# Mutating a minibinder against a polyketide cyclase

The target is a polyketide cyclase from Solirubrobacterales, or possibly one domain of it. Its binding site combines a leucine-rich helical surface with neighboring strands and loops, mixing nonpolar and charged side chains.

Target sequence: MSHNTIVIEASAERVFAVLSDAFAYGQWVVGSETILDADPEFPATGSRFRHRVGSGPVKVRDYTEVVDGNPPYRLELLARARPLLGSAHVTMLVEPRGEASAFVTMIEHAATLPSRLVLNPLSDPLVHLRNAESLRRLKRLAEHGEAATATGPASAAAAGR

The starting binder has 63 residues and two helices: QDFENMSFEEKMEYMARQMARKLRRLLRRRRDDDGDDDDDDEDEIKALIIVLIIYRAQQHFPF

This is the structural model for those sequences.
């Protein structure tokens, strides 16, 4: 389990608009390579974006699926089986801190734990560092980027708008 | 060296080195019955390979 928090000096709505832009995940998530496409209803529950990941000539296509959401406060994702790491549940929490600031929390539960608990403590510090860096990239994107925050992927993606 | 001023790549490399040292110690404890210097080198190689795989996976796969 990894638990990371950062303060982002942007409204909760702006932060969630970035989280609602599937192609932005290639910019802020460490380890992302290419976002191939996304369901037009992303981030509605059950919607997906698809990415190609890997190293050198060995590439795999996989997807991340929305398990649940409560805009602009919460988005839960399931990252499919990664070749050596397995499935991961990722929860993004956005807590308003005033009109132009938010606490943003990333919680990751890796489901790849082998029965050997020793390997789990060895991987957790790297996961924590990776997710801290992803949050720093998200902060830069939300505070300074031109991701589609005002023009409506979040509002267009919301079912039952 | 101030860890907080390191770049992300430097932080990951530093932590990977610390993980390899910890894993080597754990492998040596599991194998202390034999107590041979060649076994220490084998444990070090195993620890480095395991940590390198985890390190590369965390850099090349999202989440």
């Amino acid at each position: 389990m990894s638990h990371n928090t950062i303060v982002i000096e942007a409204s909760a709505e702006r932060v969630f608009a970035v989280l609602s832009d599937a192609f932005a995940y290639g910019q802020w998530v460490v380890g992302s390579e290419t976002i191939l496409d996304a369901d037009p209803e992303f981030p509605a529950t059950g919607s997906r974006f698809r990415h190609r990941v890997g190293s050198g000539p060995v590439k795999v296509r996989d997807y991340t699926e929305v398990v649940d959401g409560n805009p602009p406060y919460r988005l839960e994702l399931l990252a499919r089986a990664r070749p050596l790491l397995g499935s991961a549940h990722v929860t993004m929490l956005v807590e308003p801190r005033g009109e132009a600031s938010a606490f943003v929390t990333m919680i990751e539960h890796a489901a790849t734990l082998p029965s050997r608990l020793v390997l789990n403590p060895l991987s957790d510090p790297l996961v924590h560092l990776r997710n801290a860096e992803s949050l720093r990239r998200l902060k830069r994107l939300a505070e300074h980027g031109e991701a589609a925050t005002a023009t409506g992927p979040a509002s267009a993606a919301a079912a039952g708008r | 060296q101030d860890f907080e001023n390191m770049s992300f790549e430097e932080k990951m490399e530093y932590m990977a080195r610390q993980m390899a040292r910890k894993l080597r110690r754990l492998l040596r404890r599991r194998r202390d019955d034999d107590g041979d210097d060649d076994d220490d080198d084998e444990d070090e190689i195993k620890a480095l390979i395991i940590v390198l795989i985890i390190y590369r996976a965390q850099q090349h796969f999202p989440f």

Every structure and binding effect described here is computed, not measured.

## 1. K11V and A57W

What do K11V and A57W do to the starting design?

They make it a poorer predicted binder, so the start remains the running best. Originally, binder Lys11 touches target Leu129 near the like-charged Arg136, and binder Ala57 meets target Leu85. Valine would remove that repulsion and tryptophan would add bulk, but the mutant cannot be placed reliably on the target, leaving the cause unclear.

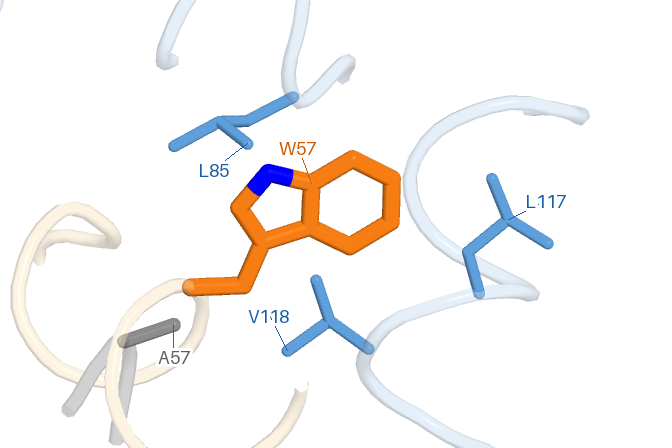
A57W beside target Leu85, Leu117 and Val118, with the old side chain gray, the new one orange and target residues blue. In every panel, a dashed line is a polar contact in that particular model; the text follows the consensus of the predictions, so the two can differ.

## 2. R56H and Q58L

How does the design fare with R56H and Q58L?

It is a far better predicted binder and becomes the running best. Binder Gln58 touches and hydrogen-bonds to target Arg130; Leu58 bonds to that arginine through its backbone while nestling against target Val118, Leu126 and Val127. Binder position 56 has no lasting contact before or after. Matching leucine to a nonpolar patch is the likely benefit, though neither mutation is tested alone.

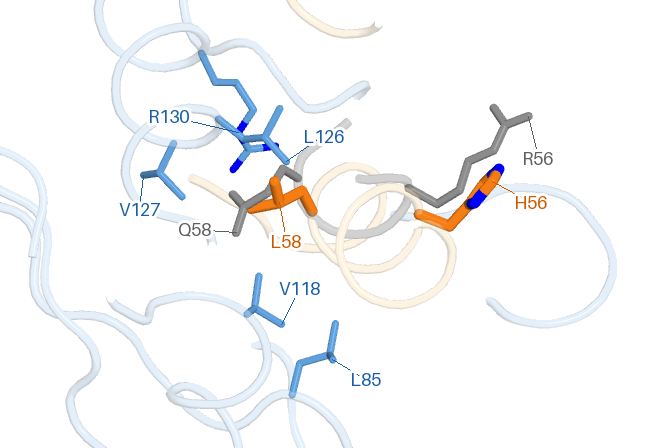
Q58L and R56H with target Leu85, Val118, Leu126, Val127 and Arg130.

## 3. M15A and Q59M

What follows from adding M15A and Q59M?

The predicted effect is positive, and both are carried forward. Binder Met15 contacts target Leu129, whereas Ala15 meets Leu126; binder position 59 only grazes the target either way. Binder Met12 gains target Arg130, and binder Phe61 shifts onto target Val53 and Gly54. The small alanine may let the first helix settle more favorably, although Q59M could contribute.

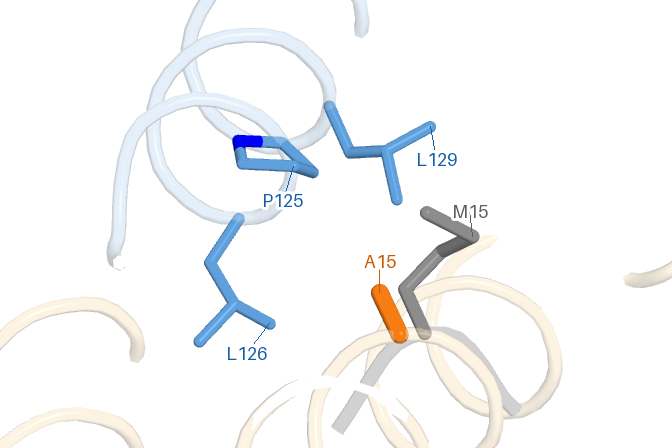
M15A beside target Pro125, Leu126 and Leu129.

## 4. D36S and F61V

How do the loop mutations D36S and F61V affect the running best?

Predicted binding is about the same, and neither is kept. Binder position 36 makes no stable contact in either form. Binder Phe61 lies against target Val53, Gly54 and Val60, while Val61 meets Leu85 and retains the backbone hydrogen bond to target Arg130. One nonpolar contact may substitute for another.

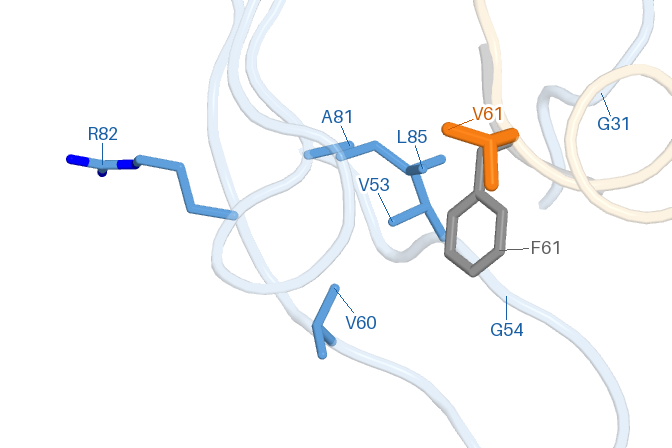
F61V among target Val53, Gly54, Val60 and Leu85.

## 5. E13R and F61V

What happens when E13R accompanies F61V?

The predicted effect is neutral, so the running best stands. The charge reversal at binder position 13 occurs away from any steady target contact. Binder Val61 again moves to target Leu85. Binder His56 gains a hydrogen bond to target Ser55 and binder Phe63 reaches target Trp28, without net benefit.

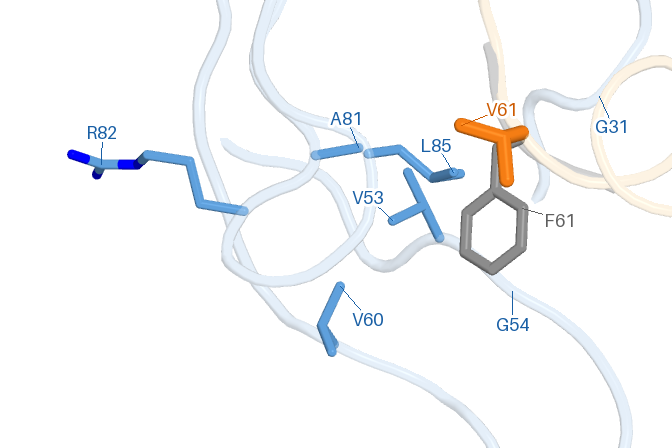
F61V with target Val53, Gly54, Val60 and Leu85 nearby.

## 6. I54V and A57K

Where do I54V and A57K, in the second helix, leave the design?

It is about as good a predicted binder as the running best, which stays. Binder Val54 rests on target Val118, which Ile54 only brushes, and binder Lys57 adds Val118 to alanine's contact with target Leu85. Binder Phe63 loses its backbone hydrogen bond to target Arg130, perhaps offsetting those gains.

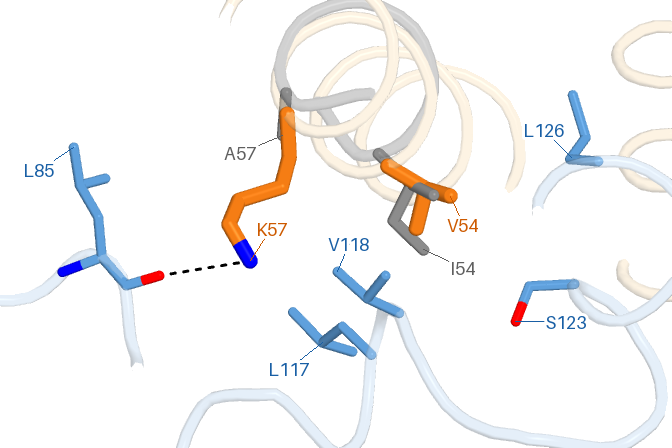
I54V and A57K near target Leu85, Val118 and Leu126.

## 7. F3N and F61L

What is the result of combining F3N with F61L?

This mutant is a poorer predicted binder and is dropped. Binder Phe3 touches target Leu129, a contact the polar asparagine loses. Binder Leu61 keeps target Val53 and the backbone bond to Arg130, exchanging Gly54 and Val60 for Leu85. Since valine is tolerated at position 61, F3N is the likelier cause.

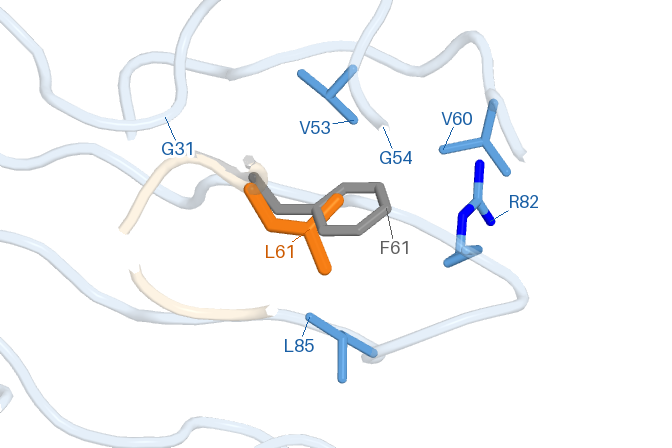
F61L beside target Val53, Gly54, Val60 and Leu85.

## 8. F8L and L23M

How does a mutant carrying F8L and L23M compare?

The predicted effect is strongly negative, and neither mutation is retained. In the first helix, binder Phe8 spans target Val30, Arg130 and Glu133, but Leu8 misses Arg130. Binder position 23 touches target Leu122 either way. A flat aromatic ring can lie along an arginine, so its removal plausibly explains the decline.

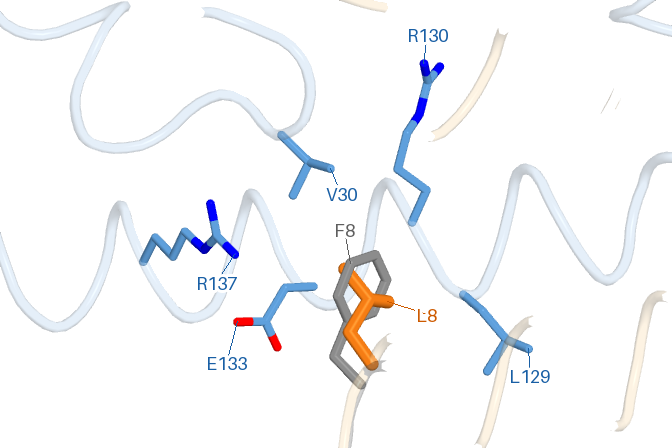
F8L with target Val30, Arg130 and Glu133.

## 9. M12I and M59L

What comes of replacing two methionines through M12I and M59L?

The result is a far poorer predicted binder, so both methionines stay. Binder Met12 reaches target Leu126, Leu129 and Arg130; Ile12 reaches only the leucines. Binder position 59 still just skims target Val30 and Gly31. The shorter, branched isoleucine may lack the reach needed, though M59L cannot be ruled out.

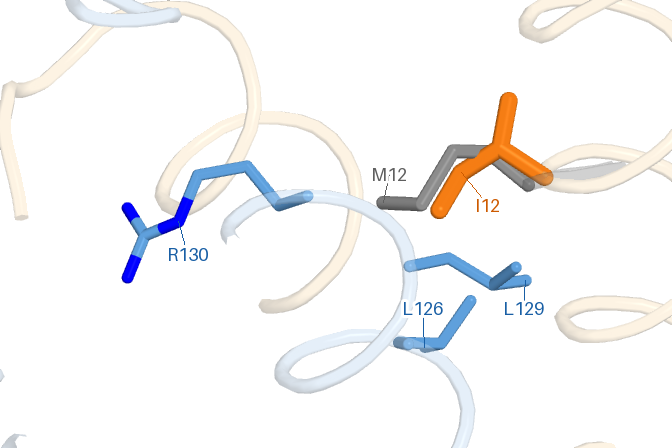
M12I against target Leu126, Leu129 and Arg130.

## 10. F8M and A15I

What effect do F8M and A15I have together?

Their predicted effect is strongly negative, and they are discarded. They remove binder Phe8's ring from target Val30, Arg130 and Glu133, and enlarge binder Ala15 beside target Leu126. Either could disturb the first helix's fit, but the modelled arrangement is too uncertain to reveal new contacts.

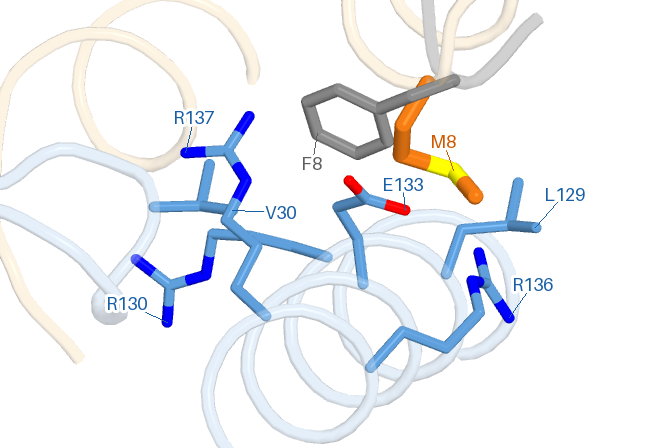
F8M near target Val30, Arg130 and Glu133.

## 11. D43I and I49T

How does the running best respond to D43I and I49T?

It becomes a better predicted binder, and both mutations are carried forward. These positions in the binder's second helix make no steady target contact before or after. Binder His56 gains a hydrogen bond to target Ser55, but that bond also appears in the neutral mutant 5, so contacts alone do not explain the gain.

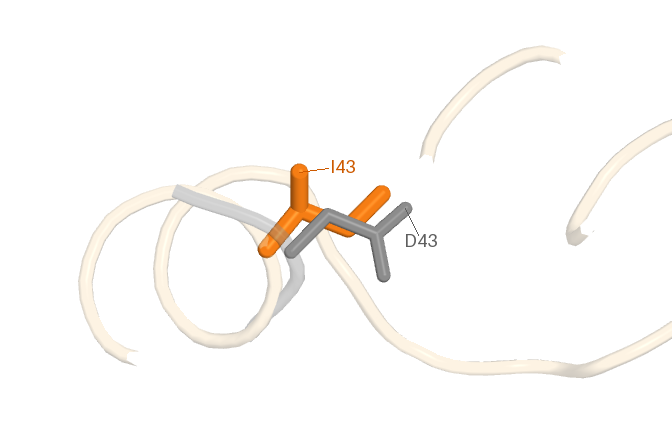
D43I, with no target residue close enough to draw.

## 12. D39S and D41E

What changes with D39S and D41E?

Predicted binding is essentially unchanged, and the running best holds. Binder position 39, in a loop, and position 41, in the second helix, form no lasting target contact in either version. Binder His56 rests less on target Ser55 and binder Pro62 leaves target His51, apparently at little cost.

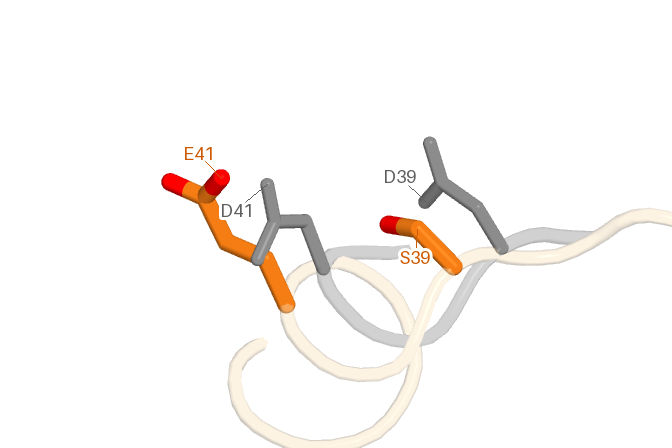
D39S and D41E, with no target residue within drawing distance.

## 13. A15V and H60Q

How do A15V and H60Q play out?

The mutant is a much poorer predicted binder and is set aside. Binder Val15 adds target Pro125 and Leu129 to alanine's Leu126 contact, while binder position 60 moves from target Ser55 to Gly54. Meanwhile, binder Met12 loses target Arg130, binder Leu23 loses target Leu122, and binder His56 loses its hydrogen bond to Ser55. Valine may wedge the first helix out of place, although H60Q could share responsibility.

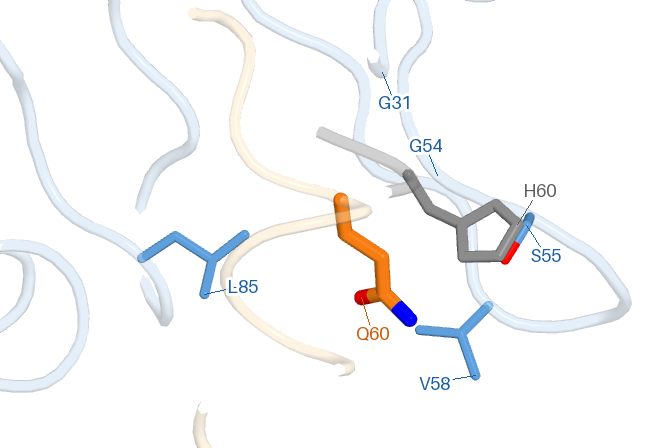
H60Q beside target Gly54 and Ser55.

## 14. D41E and F61V

What does pairing D41E with F61V produce?

The predicted effect is negligible, and neither is adopted. Binder position 41 stays off the interface. Binder Val61 trades phenylalanine's contacts with target Val53 and Gly54 for Leu85, preserving the backbone bond to Arg130, which again suggests the ring is dispensable.

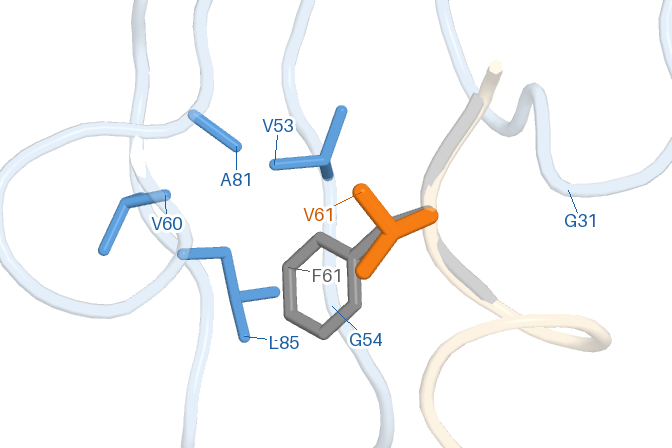
F61V surrounded by target Val53, Gly54 and Leu85.

## 15. F61I and F63A

What happens when the binder's tail takes F61I and F63A?

A large negative predicted effect rules this mutant out. Binder Phe63 sits among target Tyr25, Val29, Ala79, Val90 and Met106; Ala63 touches only target Glu108 and loses the backbone bond to Arg130. Binder Ile61 keeps its own bond to Arg130 and meets target Val53 and Leu85. Emptying the hydrophobic pocket around position 63 is probably the main cost.

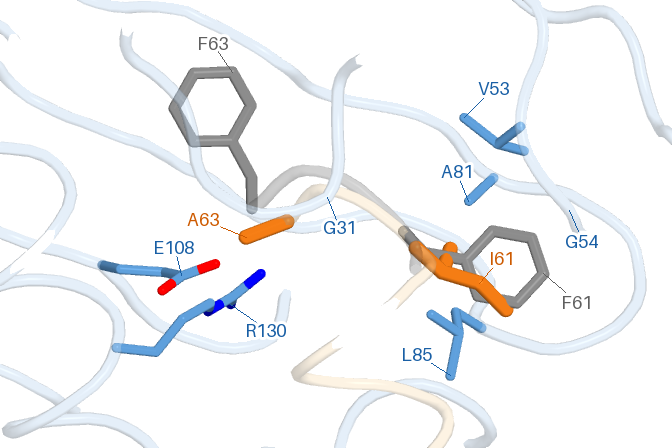
F63A and F61I with target Val53, Leu85, Glu108 and Arg130.

## 16. A16K and M19I

How do A16K and M19I, in the first helix, alter the design?

They yield a far poorer predicted binder and are not kept. Binder Met19 covers target Leu122, Ser123 and Leu126, whereas Ile19 misses Ser123. Binder Lys16, like alanine, only grazes Leu126. Binder Met12 also loses target Arg130, and binder Ala15 loses Leu126. Branching at position 19 or added charge near this nonpolar surface may shift the helix.

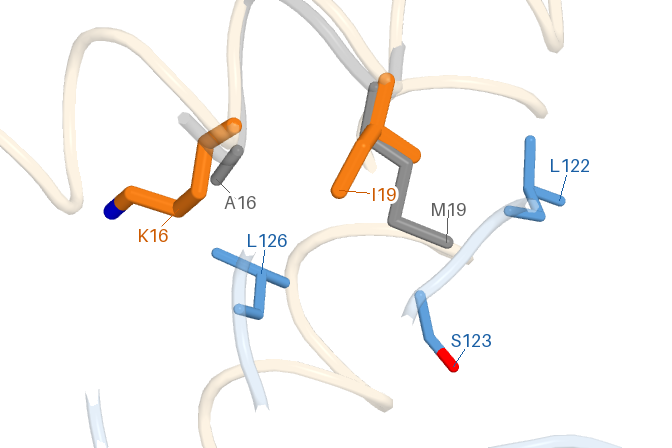
M19I and A16K alongside target Leu122, Ser123 and Leu126.

## 17. A57I and F61V

What is the outcome of A57I with F61V?

The mutant is a comparable predicted binder, leaving the running best in place. Binder Ile57 leans on target Leu85 and Val118, which alanine hardly reaches, and binder Val61 again swaps target Val53 and Gly54 for Leu85. As in mutant 6, added contact at position 57 brings no evident advantage.

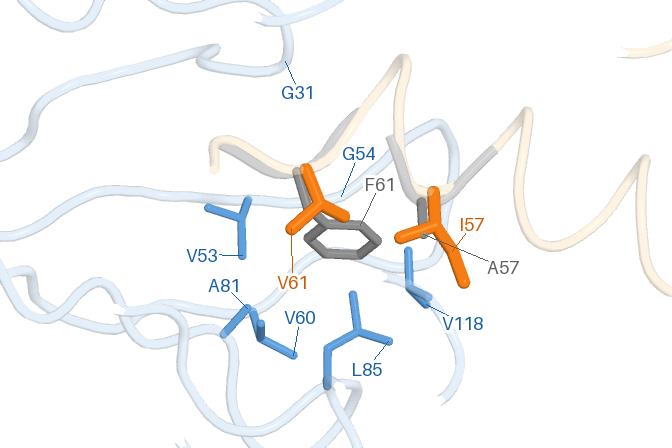
F61V and A57I near target Val53, Gly54, Leu85 and Val118.

## What the target wants from a binder

The overall best is mutant 11, a far better predicted binder than the start, with a confidently modelled interface. It carries M15A, D43I, I49T, R56H, Q58L and Q59M.

Final sequence: QDFENMSFEEKMEYAARQMARKLRRLLRRRRDDDGDDDDDDEIEIKALTIVLIIYHALMHFPF

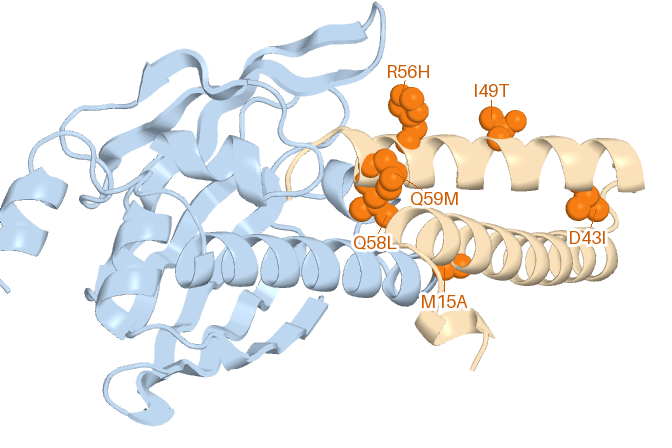
The final complex, with the target pale blue, the binder pale orange and side chains that differ from the start as orange spheres.

Because the mutations come in pairs, preferences at single positions are inferences. The predictions favor nonpolar coverage of the target's helical surface from Val118 to Arg130. On the binder, that means aromatic Phe3 and Phe8, long and flexible Met12 and Met19, a small Ala15, and an aliphatic Leu58.

In the binder's tail, they favor a large aromatic Phe63 in the pocket lined by target Tyr25 and Met106, along with backbone hydrogen bonds to target Arg130. Binder position 61 accepts valine as well as phenylalanine, and position 57 tolerates lysine or isoleucine. Binder His56 and His60 supply polar partners for target Ser55, while Ile43 and Thr49 of the binder are favored as a pair for unclear reasons.

The predictions argue against removing the rings at binder positions 3, 8 or 63, enlarging position 15, or replacing the methionines at 12 and 19 with isoleucine.